Side chain swaps in a minibinder against a MacB-like domain

The most distinctive residue of this site is a phenylalanine on the target's C-terminal strand, touched by all three strands of the starting binder. The target is a bacterial MacB-like periplasmic core domain-containing protein, and the binder has 68 residues. Every structure and effect described here comes from computation, with no experimental confirmation.

Target: MIGTAFISNLYRRIYPEKLSKETAQAEMSPVILCGRMSVPGEIDAQFNEAYNNERLPECLKIPGYIRNRRFEAVRGEPKYTTVHEMESVDVWKSEGWDNWRTMVTPVWNSLIRGQMVHAEGSPAVFRRIFPA

Starting binder: MEDRIRVRTTLFEYLDPDESLRLEITPITDPDDPDEEYIQLSMPPVKSDEELEELIEEAEREREEAAA

That phenylalanine is Phe126. The binder's first strand pairs with the target from Val125 to Phe130, its third strand pairs from Phe6 to Arg13, and its helix lies over Phe130. Each variant is built on and compared with the best design so far, the parent.

The first variant combines L15I, Q40E and P44Y. The binder's Leu15, on the first strand, sits against target Val89 and Val125 through Arg127. On the third strand, its Gln40 hydrogen bonds to target Ser8 and its Pro44 grazes Phe6 and Ile7. The set is predicted to enhance affinity and becomes the parent. Ile15 adds target Val31, Glu40 gains a salt bridge to Arg75, and Tyr44 rests on Ile7. Any of these could contribute.

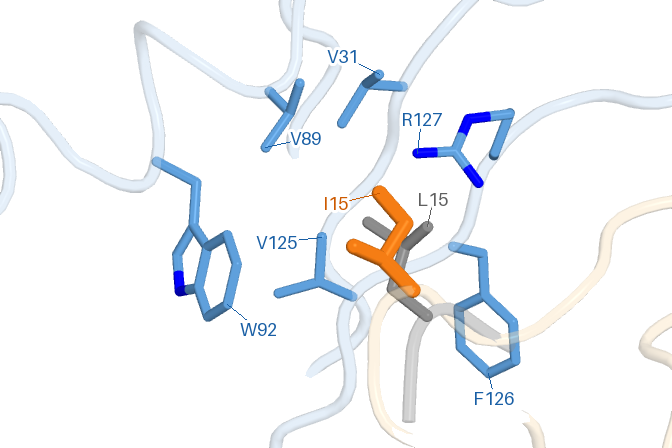
L15I, old side chain gray and new one orange, with target Val31, Val89 and Val125 through Arg127 in blue. Dashes in these pictures mark polar contacts in a single prediction; the text goes by what most predictions agree on, which may be fewer bonds.

E37L replaces a third-strand glutamate that forms salt bridges with target Arg13 and Arg69. The prediction leaves binding about unchanged, so the parent stays. Leucine keeps the backbone pairing and lies against target Arg13, Leu19 and Phe71, so nonpolar contact may make up for the lost charge pairs.

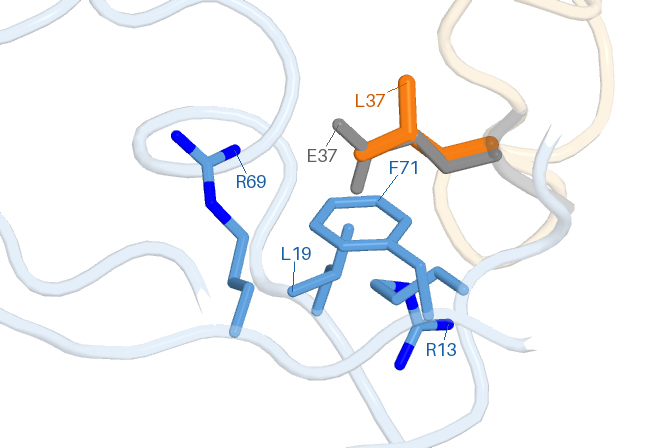
E37L with target Arg13, Leu19, Arg69 and Phe71.

Next come F12Y, E40P and A59D. The binder's Phe12 nestles among target Met28, Ile32 and Phe126 through Arg128, its Glu40 holds Ser8 and Arg75, and its helical Ala59 touches Phe130. According to the prediction, this binder is far worse at holding the target. No reliable pose emerges, so there are no contacts to read. A buried hydroxyl, a proline in a paired strand and a charge against an aromatic ring are all plausible liabilities.

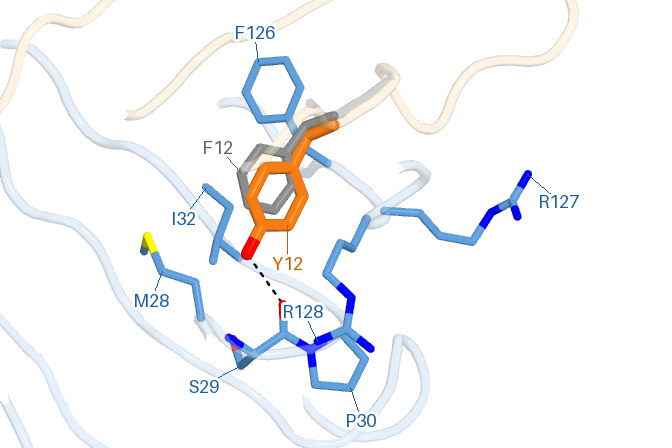
F12Y with target Met28, Ile32 and Phe126 through Arg128.

E13D shortens a first-strand glutamate that forms a salt bridge with target Arg127 and touches Ile129. Modelled engagement is reduced. The backbone pairing survives but the salt bridge goes, probably because aspartate is a methylene too short to reach.

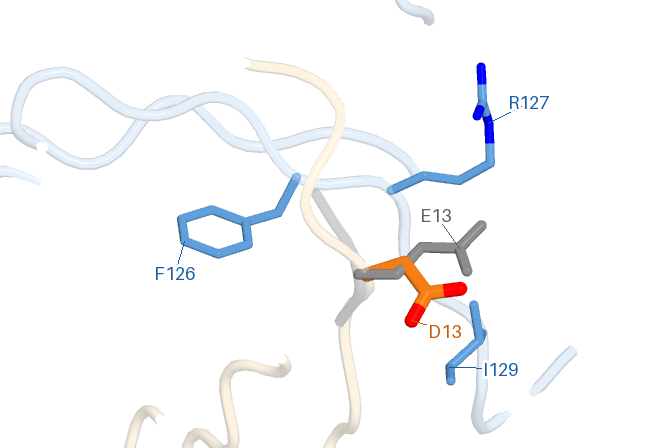
E13D with target Phe126, Arg127 and Ile129.

L11N and P34Q accompany E13K at that same glutamate. The binder's Leu11 covers target Ile129 and Phe130, and its loop residue Pro34 touches Arg13, Ser20 and Lys21. The variant is expected to be less able to bind. Lys13 cannot form the salt bridge with target Arg127, Asn11 gives up packing on Ile129, and Gln34 loses the backbone hydrogen bond to Arg13. The missing salt bridge echoes E13D, though all three may matter.

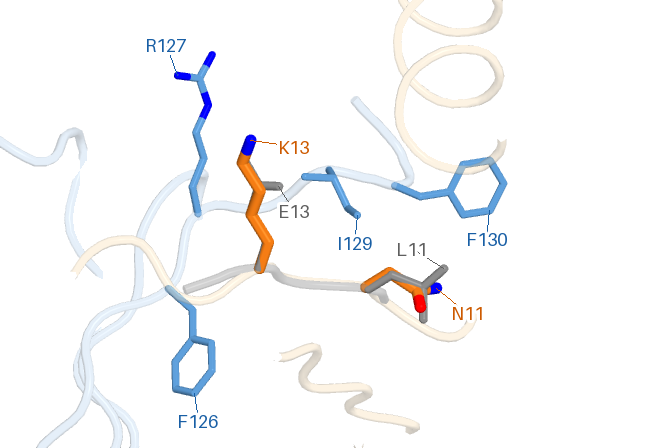
L11N and E13K with target Arg127, Ile129 and Phe130.

L23V, Y38E and I39V each shrink a strand residue. The binder's Leu23 touches target Phe126, its Tyr38 spans Leu10 through Arg12 and Val74, and its Ile39 meets Phe71. Predicted affinity falls sharply. Both valines keep their partners, but Glu38 misses target Val74, and the binder's Glu40 loses Arg75. Removing this much nonpolar bulk may loosen the third strand.

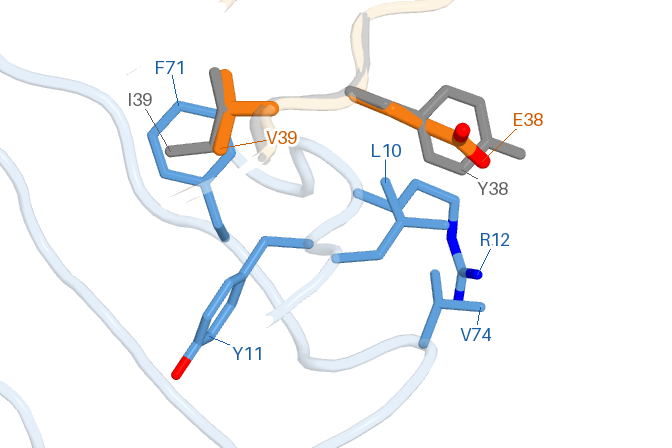
Y38E and I39V with target Leu10, Tyr11, Arg12, Phe71 and Val74.

Another variant carries L11Q, S42T and A59T. The binder's Leu11 and Ala59 both touch target Phe130, while its Ser42 touches Ile7 and hydrogen bonds to the Ser8 backbone. The computed result is a poorer binder. Gln11 keeps leucine's contacts, but Thr42 trades serine's for target Phe6, and Thr59 leaves Phe130. The binder's Leu41 also loses its pairing with target Ser8, so the cost may be spread across both strand and helix.

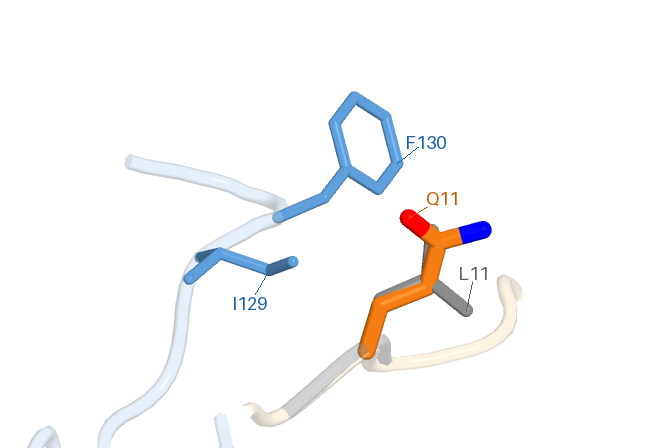
L11Q with target Ile129 and Phe130.

T10Y enlarges a first-strand threonine that touches only target Arg128. The prediction has the binder holding the target better, and this becomes the parent. The ring reaches target Glu27, Met28 and Pro131 as well, with hydrogen bonds to Glu27 and the Met28 backbone. Tyrosine seems to suit this spot because it offers both a broad face and a polar tip.

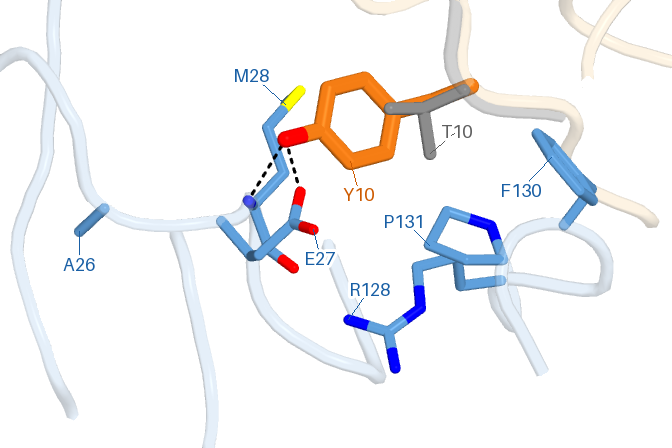
T10Y with target Glu27, Met28, Arg128 and Pro131.

L21F changes a second-strand leucine resting on target Met1 and Gly3. Computed engagement drops. The ring finds no stable partner, and the binder's Glu19 loses target Ile2, which suggests that the extra bulk unsettles the target's N-terminus.

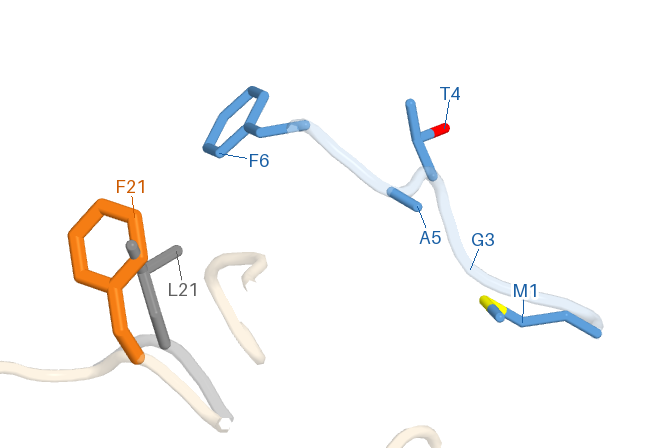
L21F with target Met1 and Gly3 through Phe6.

L21F is then tried with T29R and P45R, which replace strand residues that have no lasting target contact. This variant is predicted to be less able to bind. Phe21 and Arg45 both reach target Phe6, and Arg29 hydrogen bonds to the Ala24 backbone but sits near the like charge of Arg69. Repulsion may contribute, as may the loss of the bond from binder Tyr10 to target Glu27.

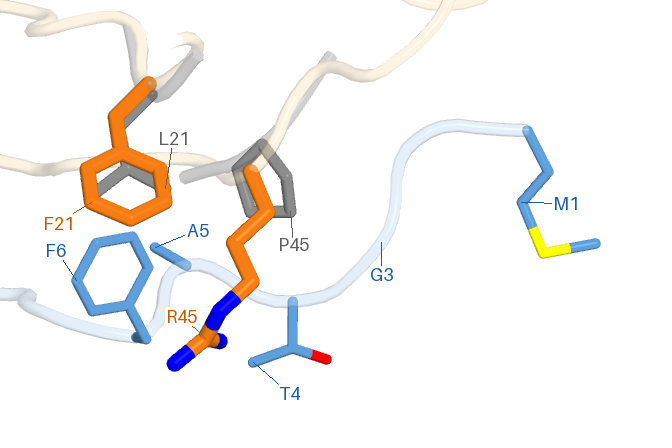
L21F and P45R with target Met1 and Gly3 through Phe6.

L11N returns with two loop swaps, P17F and D35E. Besides Leu11 on target Ile129 and Phe130, this affects the binder's Pro17, on Ala124, and its Asp35, which forms a salt bridge with Lys18 and a hydrogen bond to Leu19. Affinity is predicted to decrease. Asn11 stops packing on target Phe130, Phe17 finds no partner, and Glu35 keeps only its backbone bond to Arg13. Keeping a charge evidently need not keep a salt bridge.

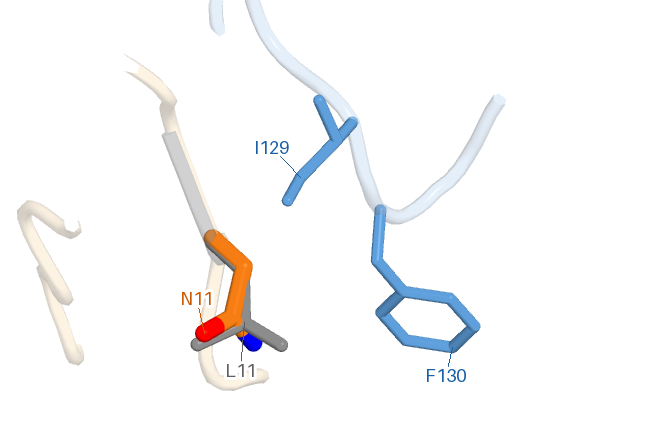
L11N with target Ile129 and Phe130.

I25M, P27N and P34Y come together. On the second strand, the binder's Ile25 touches target Met28 and its Pro27 grazes it, while its Pro34 meets Arg13 and Lys21. The model gives a poorer binder. The strand contacts hold and Tyr34 adds target Leu19 and Ala24, so the local contacts do not explain the drop. Losing two rigid prolines might.

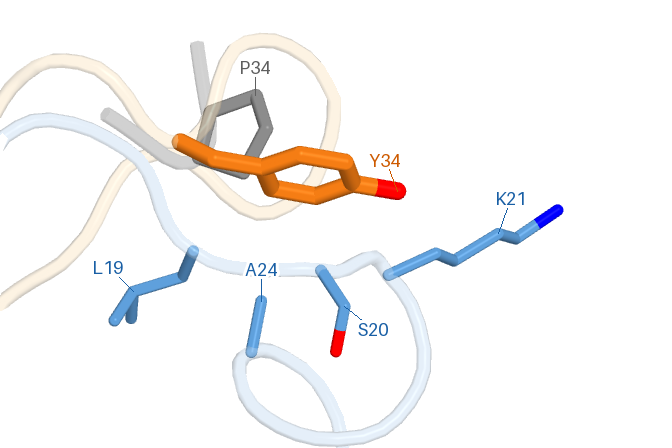
P34Y with target Leu19, Ser20, Lys21 and Ala24.

P27L, A59L and E60L place leucines at that same Pro27 and at two helix positions touching target Phe130. The binder is predicted to hold the target better, and all three carry forward. Leu27 only brushes target Met28 and Arg69, while Leu59 and Leu60 both lie on Phe130. A more hydrophobic cover for that ring is a reasonable explanation, though no swap is tested alone.

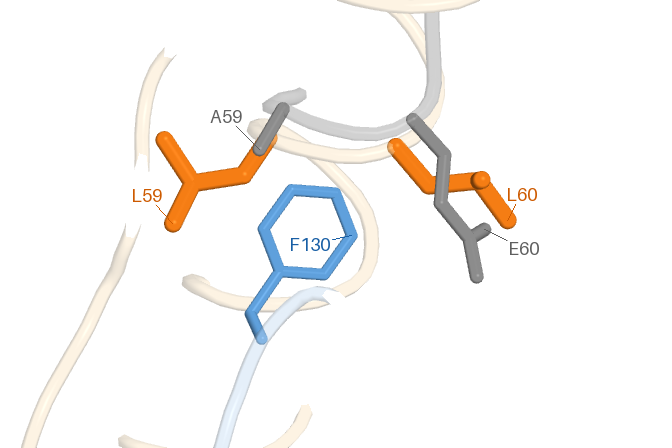
A59L and E60L with target Phe130.

Then come E36D, I39F and L41F. The binder's loop residue Glu36 skims target Arg12 and Arg13, its Ile39 touches Tyr11 and Phe71, and its Leu41 touches Phe6 and Tyr11. Modelled engagement is reduced. Asp36 changes little and Phe39 adds target Val83, but Phe41 trades Phe6 for Arg36 and loses backbone pairing with Ser8. Two rings may crowd this face of the strand.

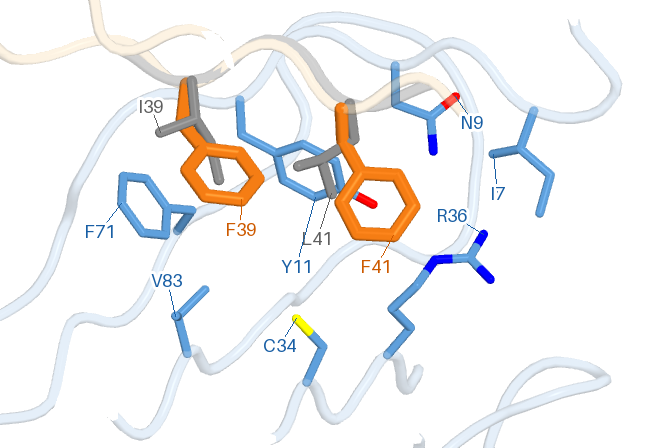
I39F and L41F with target Asn9, Tyr11, Arg36, Phe71 and Val83.

P45R is now tried alone, at a proline with no stable target contact. The variant is expected to be less able to bind. Arginine only skims target Phe6, while the binder's Tyr10 loses Arg128 and its Ile15 loses Val31. The cause is unclear, but proline may help shape the end of the third strand.

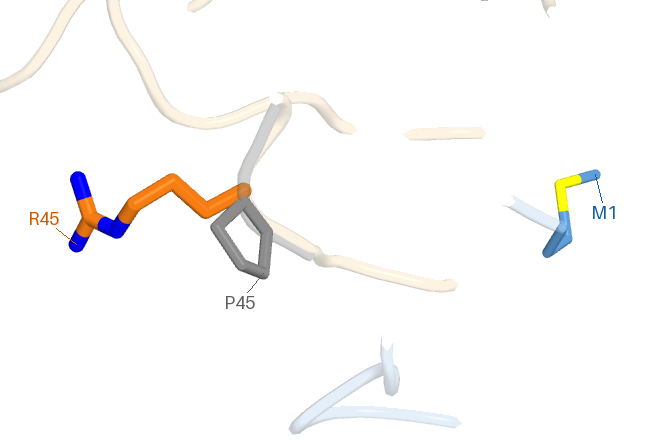
P45R with target Met1.

R8Y, F12T and E19N follow. The binder's Arg8 hydrogen bonds to the target backbone from Ala24 to Ala26, its Phe12 fills the pocket beside Phe126, and its Glu19 touches Ile2. Predicted affinity falls steeply. The pose shifts, Tyr8 takes over the site that Tyr10 held, and Asn19 moves to target Met1. Thr12 touches only target Phe126, making the underfilled pocket a likely contributor.

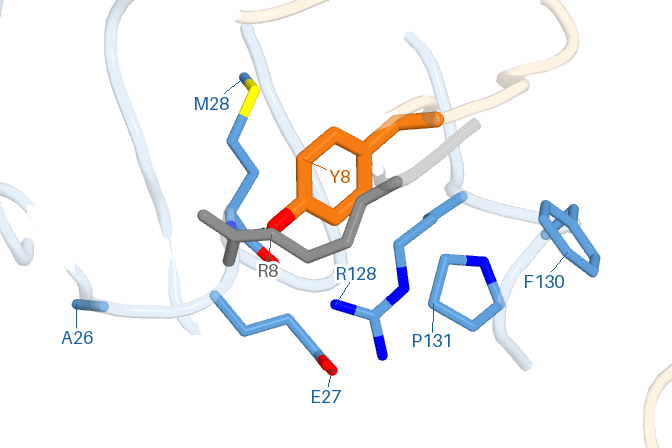
R8Y, with the old binder laid onto the new pose, beside target Glu27, Met28, Arg128 and Pro131.

L11I, E19I and L41I replace binder residues touching target Ile129, Ile2, and Phe6 with Tyr11, respectively. Computed binding is about the same, and the parent stays. Ile11 and Ile41 keep their backbone pairing and packing, with Ile11 adding target Phe130, and Ile19 shifts to Met1. Similarly sized aliphatic side chains appear acceptable on these strands.

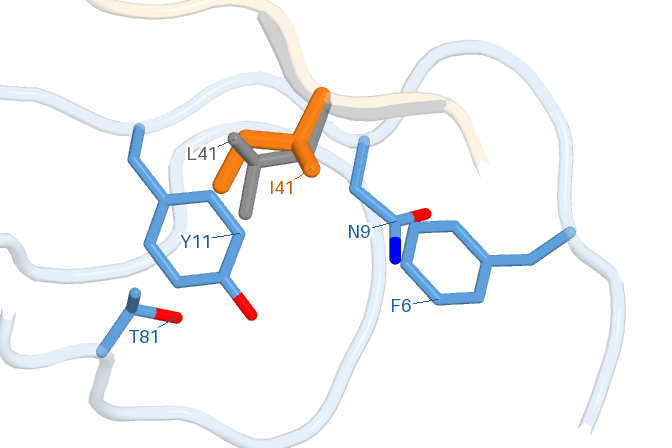
L41I with target Phe6, Asn9, Tyr11 and Thr81.

E19M, E36H and L59F alter the binder's Glu19 on target Ile2, its Glu36 near Arg12 and Arg13, and its Leu59 on Phe130. The prediction makes this binder much worse at holding the target. Met19 loses contact, His36 remains marginal and Phe59 stays on target Phe130, which hardly explains so large a drop. The binder's Phe12 and Ile15 do lose target Met28 and Val31, hinting at a disturbed core.

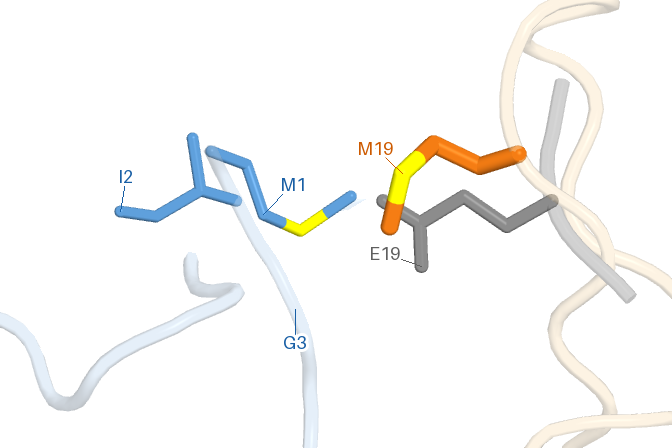
E19M with target Met1, Ile2 and Gly3.

R8H, E19Y and E40L replace the binder residues holding the target's Ala24 to Ala26 backbone, Ile2, and Ser8 with Arg75, respectively. Modelled engagement is comparable, so the parent stays. His8 and Tyr19 make little or no contact, and Leu40 rests on target Leu10. New hydrogen bonds from binder Arg6 to target Ala24 and binder Ser42 to target Ser8 may compensate.

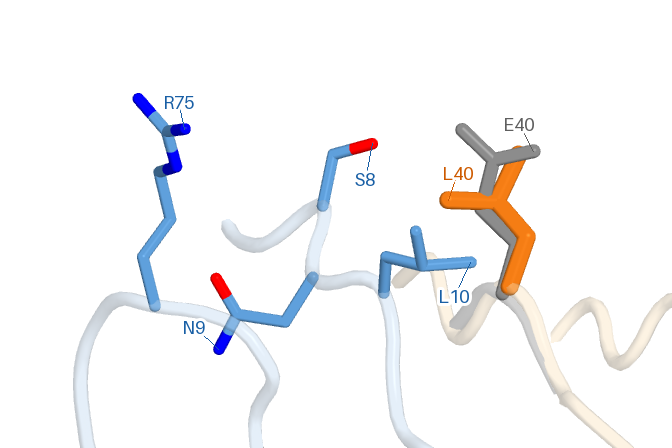
E40L with target Ser8, Leu10 and Arg75.

The best design carries T10Y, L15I, P27L, Q40E, P44Y, A59L and E60L. It is predicted to bind far better than the start, with a confidently modelled interface.

Final binder: MEDRIRVRTYLFEYIDPDESLRLEITLITDPDDPDEEYIELSMYPVKSDEELEELIEELLREREEAAA

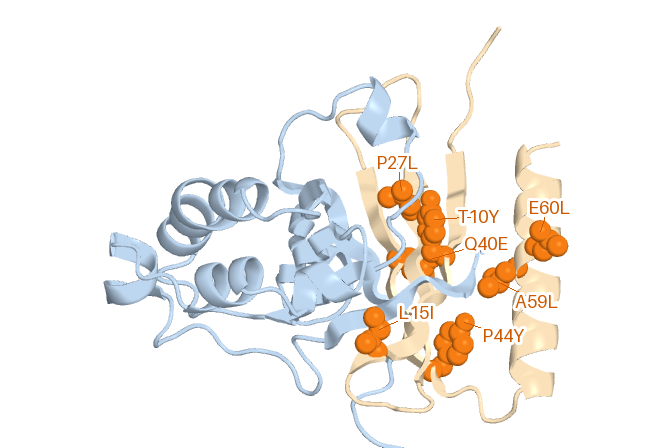
The final complex, target pale blue and binder pale orange, with side chains that differ from the start as orange spheres.

The predictions favor a binder that pairs with both target strands. The clearest preferences, from single swaps, are tyrosine at binder position 10 for target Glu27 and Met28, and glutamate at 13 to reach Arg127, along with keeping Leu21 and Pro45. Combined swaps suggest keeping the binder's Phe12 beside target Phe126, Tyr38 over Val74 and Asp35 by Lys18, with aliphatic residues at 11, 15, 39 and 41 and leucines at 59 and 60 over Phe130. The salt bridges from binder positions 37 and 40 look replaceable by nonpolar contact. The predictions disfavor variants with a shortened or reversed charge at 13, polar residues at 11 or 59, a small residue at 12, or rings at 21 or at 39 and 41 together.